# Nanobody mutations against an MftR C-terminal domain-containing protein

The target was an MftR C-terminal domain-containing protein from Actinomycetes.

Target sequence: MQAALRILDAELTAMTAGLAASGDPDSAIAGYRRFGELIDATPSLRAYQSDTMDRFVTVAAELLAERVGLSPGDPEPQIAAAALLGLWRVQFQSLRRHLATTSDPAKLHNEVTTDVRRAARLIENGLTSSWPS

Starting nanobody (VHH) sequence, numbered sequentially like the target: QVQLVESGGGLVRPGGSLRLSCAASGSDFDLLTLGWYRQAPGKQRELVARINLFNLIKYADSVKGRFTISRDNAKNAVYLQMNSLKPEDTAVYYCNAGGLFTPGFGYWGQGTQVTVSS

Computed backbone of the complex, before any changes:
Amino acid sequence: MQAALRILDAELTAMTAGLAASGDPDSAIAGYRRFGELIDATPSLRAYQSDTMDRFVTVAAELLAERVGLSPGDPEPQIAAAALLGLWRVQFQSLRRHLATTSDPAKLHNEVTTDVRRAARLIENGLTSSWPS
Amino acid sequence: QVQLVESGGGLVRPGGSLRLSCAASGSDFDLLTLGWYRQAPGKQRELVARINLFNLIKYADSVKGRFTISRDNAKNAVYLQMNSLKPEDTAVYYCNAGGLFTPGFGYWGQGTQVTVSS
Repeated sequence: MQAALRILDAELTAMTAGLAASGDPDSAIAGYRRFGELIDATPSLRAYQSDTMDRFVTVAAELLAERVGLSPGDPEPQIAAAALLGLWRVQFQSLRRHLATTSDPAKLHNEVTTDVRRAARLIENGLTSSWPS
Repeated sequence: QVQLVESGGGLVRPGGSLRLSCAASGSDFDLLTLGWYRQAPGKQRELVARINLFNLIKYADSVKGRFTISRDNAKNAVYLQMNSLKPEDTAVYYCNAGGLFTPGFGYWGQGTQVTVSS
């Protein structure tokens, strides 16, 4: 969980730093939003994105298993890799939602991080208690 | 935060070689997707090569077999070895450090000029 949150925070920090450094932040935001809209509107691009993400889950499970001395097929690296992808999807949708209301990089970073950590707590609570409450 | 500085550009004859370097400062460099992009005058910036934290590499079709991307996390650096250079490779080359799922976004260097000319 902590390694996944660190990877996601590095991605979010890179994104918001790119917005802060842009000479035309409104144009940068519009470009990012238009890319998401194209993916949403195009079934073949969504299928390609899903296949690409399945490849990343496979590679991530291999790397996570290696770090802890398990087989990639063991449930621990498999669920950790799936959780990373799931948390990334939460982060991506949160970023798109908050970009509709602000372009302040620090506010955006804080709001998206809050949403991702809420989702991470739900995953951890589900692993230790009955779901849903 | 990450700052990126490119070096190694210059003038070279067709068929020659150059090695670009991008030095990074900051933390979490090893978690980022690193890449080289280029922009010729009057054209849009395009991907040349990228490498993510899992060492998954992608090259543009126009450079496959001629260019090699590598990273050195201990030195916070990414490199582009460019062989068999052609006049069409003339551009400003930019280093990029982006997220795992958002390559081509995030941190950019200021660029280094590569000119391939007789």

All structures and changes in binding were predicted computationally, and none was confirmed by measurement.

## Positions across the CDR loops

Given D28S+F54L, the round 1 variant was expected to fall short of the baseline (the best design so far). In the binder, D28 of CDR1 had formed a salt bridge with target R6, and F54 of CDR2 had lain against target F56, V59, A60 and L63. The variant could not be placed reliably, but losing the charge or the ring may have mattered.

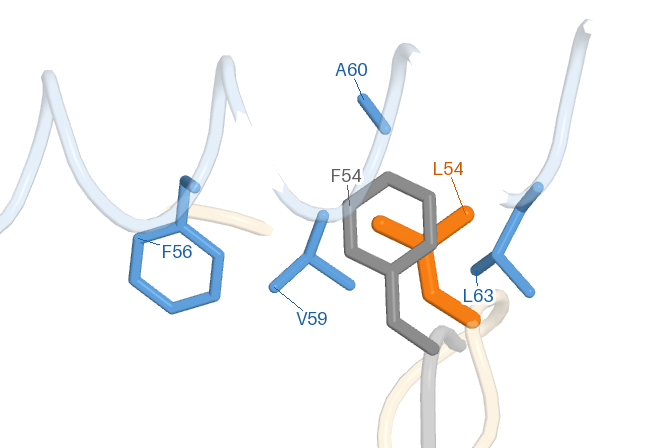
F54L beside target F56, V59, A60 and L63, with the old side chain gray, the new one orange and target residues blue. Here and below, any dashes link polar atoms that lie close in one sampled model; the discussion ignores those that don't recur across predictions.

For G99Y+F105W, both in CDR3, round 2 predicted sharply weaker binding. G99 had grazed target E11 and A14, while F105 had rested against target Y32. No dependable pose emerged, and either larger side chain could have crowded the loop.

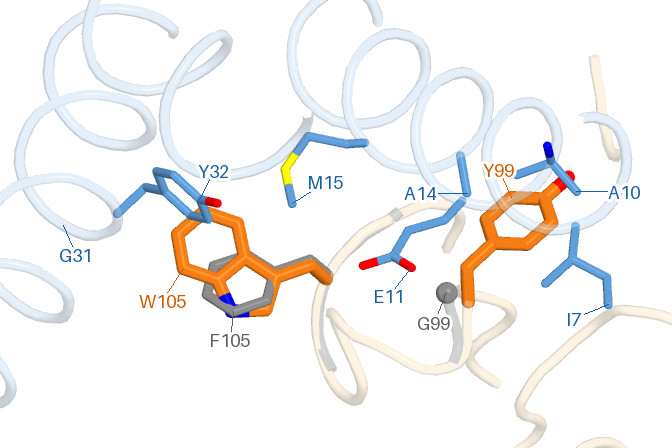
F105W and G99Y laid onto the earlier pose, near target E11, A14 and Y32.

As a result of L32M+G99A, much predicted affinity was lost in round 3. L32 of CDR1 had contacted target A10, and the new pose was uncertain. With both G99 variants faring badly, that position may need glycine's small size or flexibility, although neither substitution was tested alone.

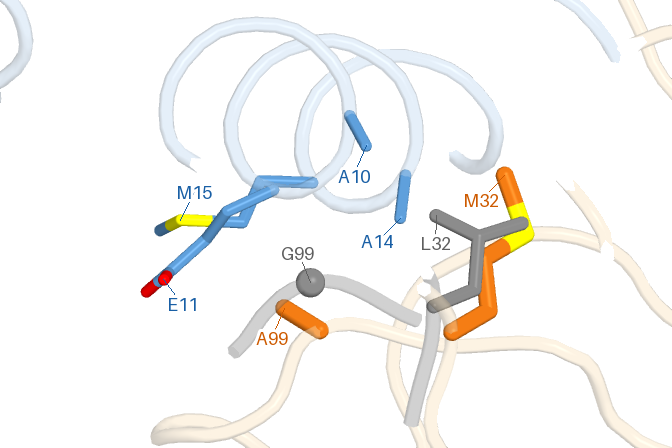
G99A and L32M near target A10, E11, A14 and M15.

In round 4, F54W+F101Y+Y107W reduced modelled target engagement. In CDR3, F101 had contacted target E11, F56 and W88, and Y107 had covered target A14 and A17. All three mutations enlarged aromatic side chains, perhaps beyond the available room, but no reliable pose showed which mattered.

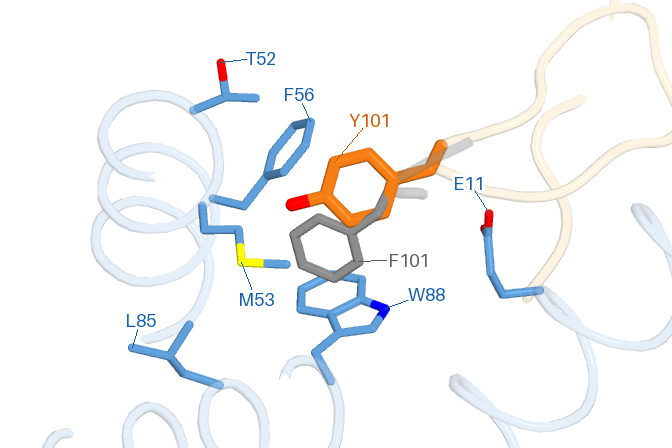
F101Y among target E11, T52, M53, F56, L85 and W88.

With L31T+F105L, the round 5 binder was predicted to rank above the baseline, and replaced it. T31 in CDR1 kept target I7 but gave up R6 and A10. L105 reached target F35 as well as Y32, suggesting that a branched side chain fitted this aromatic surface well. Binder D30 also gained a salt bridge to target R6, and binder N52 a hydrogen bond to target T52. Neither mutation could be credited alone.

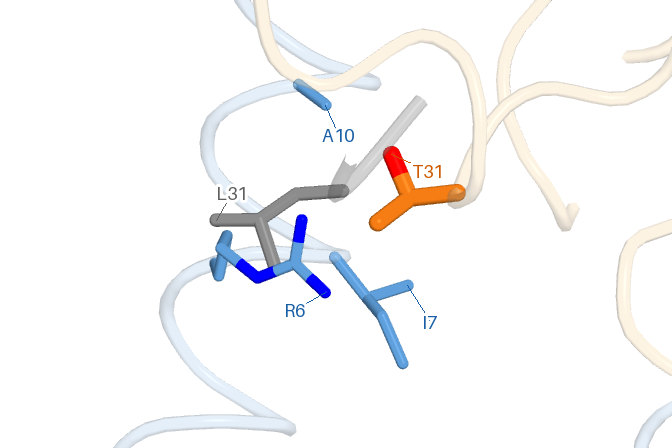
L31T beside target R6, I7 and A10.

Given D28S+L56F, round 6 was expected to bind less well than the new baseline. S28 lost the salt bridge to target R6, while the new CDR2 phenylalanine added target R55 to the existing D51 contact. Binder F101 and T102 also lost backbone hydrogen bonds to target E11. These polar losses plausibly outweighed the extra packing.

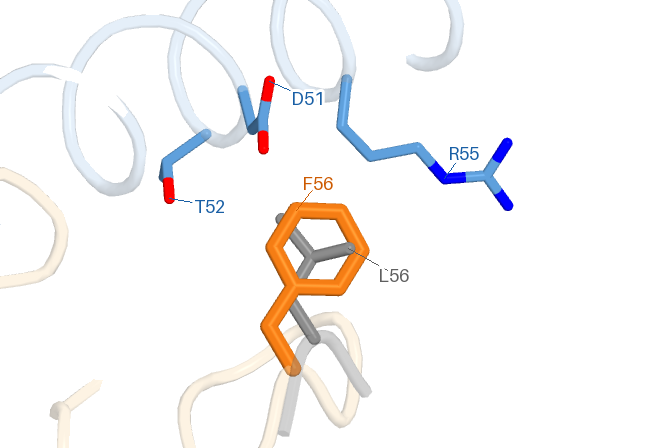
L56F beside target D51, T52 and R55.

For T33E+A97P in round 7, predicted binding fell steeply. T33 of CDR1 had hydrogen-bonded to target Y48, and A97, at the base of CDR3, had brushed target A14. The pose was unresolved, but a buried charge or a backbone constrained by proline could each have been costly.

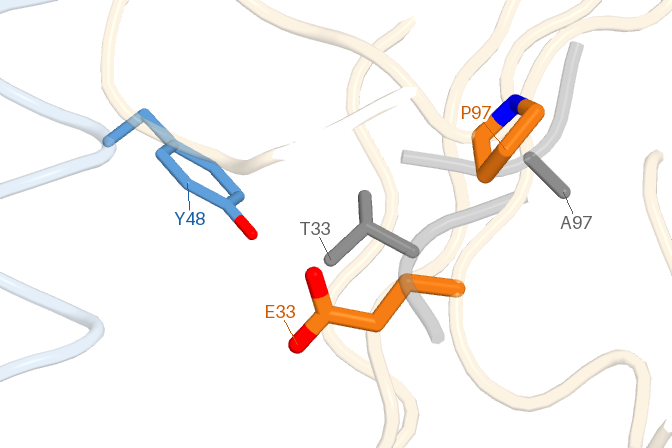
T33E and A97P laid onto the earlier pose, with target Y48.

## CDR2 and the surrounding interface

As a result of K58Y, predicted affinity rose in round 8, and the mutation was kept. This CDR2 lysine had only skimmed target S44, whereas tyrosine lay against S44, L45 and Y48. Its broad ring probably buried helix surface that the lysine had left exposed.

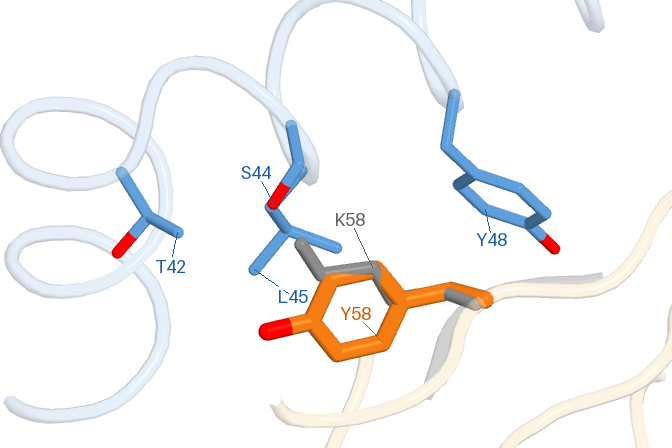
K58Y near target T42, S44, L45 and Y48, with the old binder laid onto the new pose.

In round 9, T31L+N52I+Y58F lowered computed engagement relative to the baseline. L31 exchanged target I7 for A10, and F58 lost target L45. In CDR2, I52 still touched target Y48 and T52 but could not make asparagine's hydrogen bonds to them. That loss was a plausible cause, though it was not isolated.

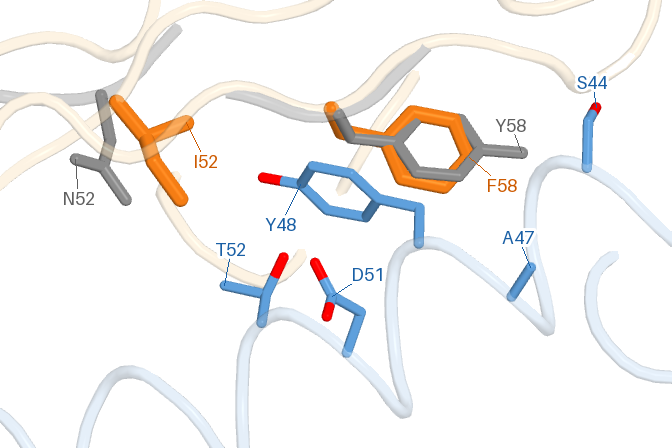
Y58F and N52I near target S44, Y48 and T52, with the old binder laid onto the new pose.

With L34V+T102S, round 10 was predicted to outrank the baseline, and both mutations were carried forward. Position 34 in CDR1 made no persistent target contact before or after. In CDR3, slight contact with target F92 gave way to slight contact with M15 and Y32. Binder L32 and L47 newly reached target A14 and F35, respectively. The smaller side chains may have let the loops settle, but their own contacts did not explain the gain.

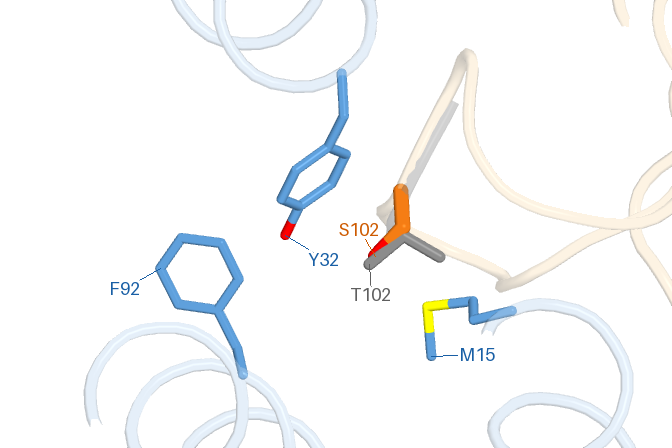
T102S near target M15, Y32 and F92.

Given Y58K, the round 11 variant was expected to fall far short of the baseline. The restored lysine lost target L45 and Y48 and only grazed S44, while binder L32 lost target E11 and A14. Mirroring round 8, this supported tyrosine at position 58 in these surroundings.

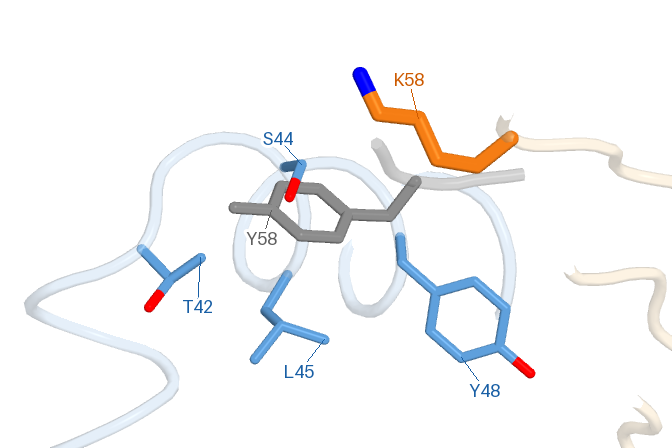
Y58K near target T42, S44, L45 and Y48.

For T31Y in round 12, predicted binding declined. Tyrosine kept target I7 and added R6, and binder F101 gained target Q49. These contacts did not account for the result, although a bulky ring may have fitted this helix face poorly.

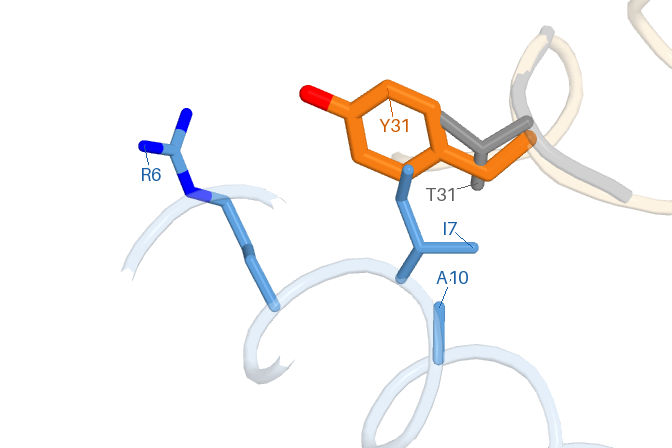
T31Y beside target R6, I7 and A10.

As a result of T31L+Y58K, predicted affinity dropped in round 13. L31 spanned target R6, I7 and A10, but K58 again made only marginal contact with target S44. The deficit was milder than with Y58K alone, suggesting that leucine at position 31 offered partial compensation.

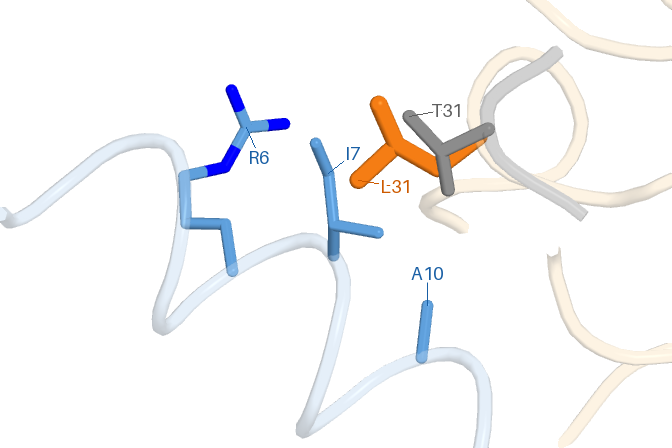
T31L beside target R6, I7 and A10.

In round 14, T31L+R50L+Y58K improved modelled engagement, and the variant became the baseline. L31 again covered target R6, I7 and A10. In CDR2, R50 had only brushed target Y48 and Q49, whereas L50 sat against Y48. K58 now lay along target A47, Y48 and D51 and formed a salt bridge with D51.

Only R50L distinguished this variant from round 13, so it made the difference in this background. Leucine probably suited the tyrosine ring better, and removing a nearby positive charge may have freed K58 to reach the aspartate.

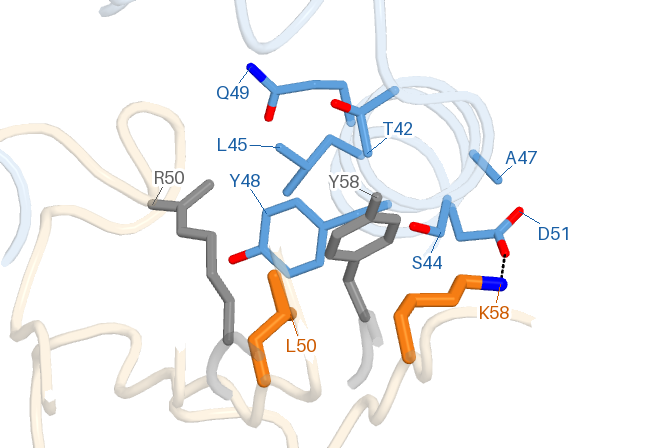
Y58K and R50L near target S44, A47, Y48, Q49 and D51.

## The CDR3 loop

With L100A, the round 15 binder was predicted to rank far below the baseline. L100 had contacted target I7 and T52, with backbone hydrogen bonds to target E11 and Y48. Alanine kept only the bond to Y48. The leucine side chain therefore seemed both to fill space and to position the loop.

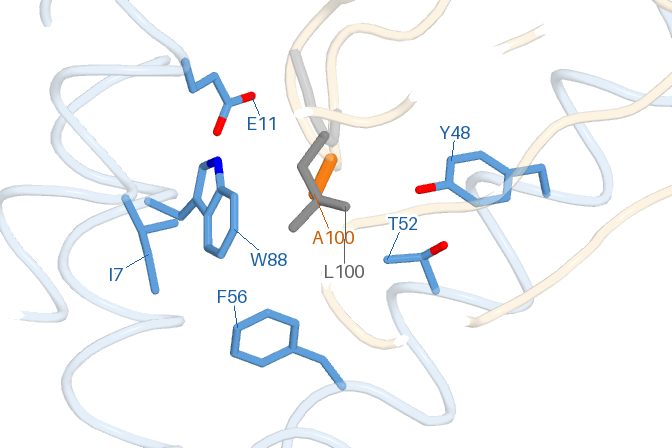
L100A among target I7, E11, Y48, T52, F56 and W88.

Given L100F+L105F, round 16 was expected to bind much less well than the baseline. F100 retained only target T52 and lost the backbone hydrogen bonds. L105 had touched target M15, L19, Y32 and F35, but F105 reached only Y32. Rigid rings apparently fitted worse than leucines, though the two effects were not separated.

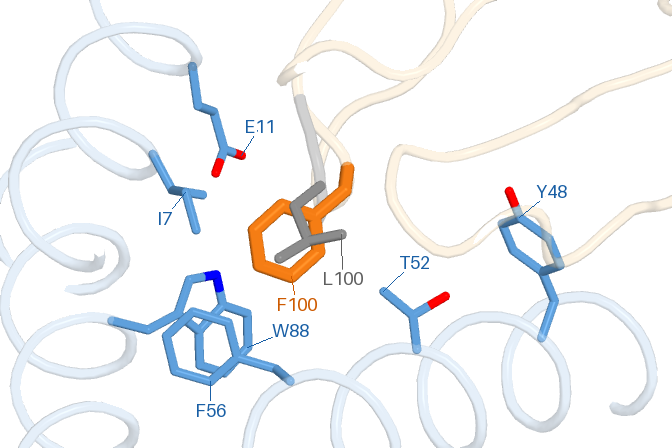
L100F among target I7, E11, Y48, T52, F56 and W88.

For L100R+S102G in round 17, predicted binding fell heavily, and the pose shifted. R100 left leucine's position to contact target E11 and W88 and hydrogen-bond to target Q91. In the baseline, S102 had hydrogen-bonded to target E11 through backbone and side chain and touched M15, F35 and F92; glycine merely grazed F35. Either the new charge or the missing hydroxyl could have dislodged the loop.

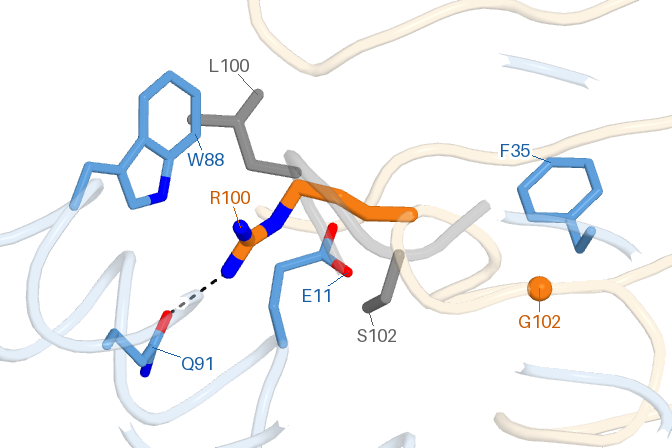
L100R and S102G near target E11, F35, W88 and Q91, with the old binder laid onto the new pose.

As a result of F101H+Y107V, a large loss of affinity was predicted in round 18. F101 had nestled among target T52, M53, L85, W88 and F92. Histidine kept M53, W88 and a backbone hydrogen bond to target Q49, but lost the bond to E11. V107 only skimmed target A14 and G18, where tyrosine had covered A14 and A17. Both mutations reduced nonpolar coverage, a likely shared cause.

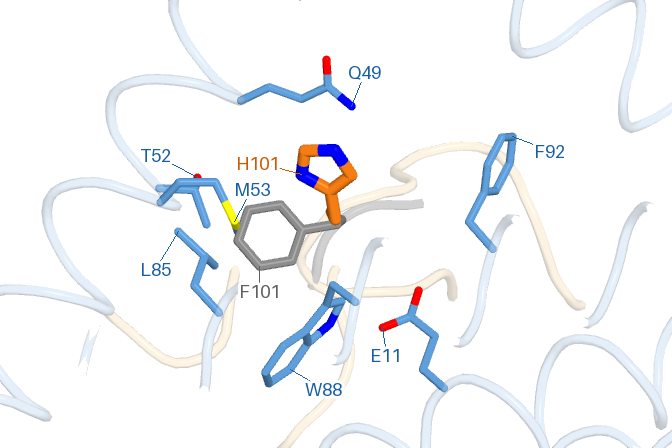
F101H among target E11, Q49, T52, M53, L85, W88 and F92.

## The interface as a whole

The round 14 design was the best overall, with a confidently modelled interface and predicted binding far better than that of the starting nanobody. Because positions 31 and 58 had reverted, its net mutations were L34V+R50L+T102S+F105L.

Final sequence: QVQLVESGGGLVRPGGSLRLSCAASGSDFDLLTVGWYRQAPGKQRELVALINLFNLIKYADSVKGRFTISRDNAKNAVYLQMNSLKPEDTAVYYCNAGGLFSPGLGYWGQGTQVTVSS

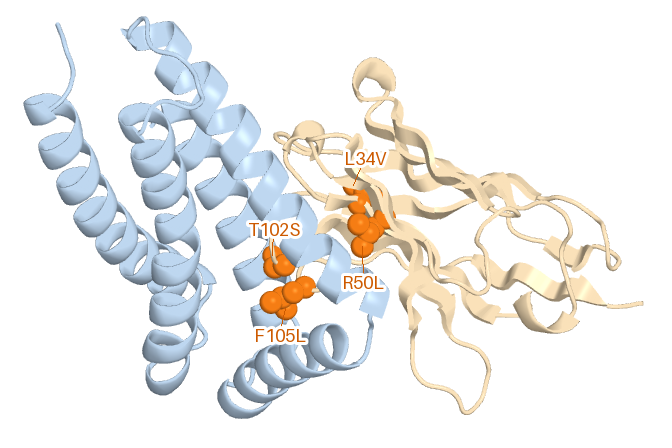
The final complex, with the target pale blue, the binder pale orange and side chains that differ from the start as orange spheres.

The predictions favored a closely fitted, largely nonpolar CDR3. Binder L100 lay between target I7 and T52, F101 entered the pocket lined by target M53, L85, W88 and F92, and L105 met target M15, L19, Y32 and F35. A small hydroxyl-bearing residue at binder position 102 hydrogen-bonded to target E11, as did the loop backbone, while binder Y107 covered target A14 and A17.

Around target Y48, the models favored hydrogen-bonding T33 and N52 in the binder, together with leucine at position 50. Binder position 58 depended on that neighbor: tyrosine was preferred alongside R50, whereas lysine paired with target D51 alongside L50. Binder L31 against target R6, I7 and A10, and binder F54 against target R55, F56 and V59, extended the interface.

The predictions argued against shrinking binder L100, placing tyrosine at position 31, and combining R50 with K58. With less certainty, since these mutations came in groups, they also disfavored replacing binder G99 or D28, putting a ring or charge at position 100, making F101 more polar, and removing the hydrogen bonds to target E11 and Y48.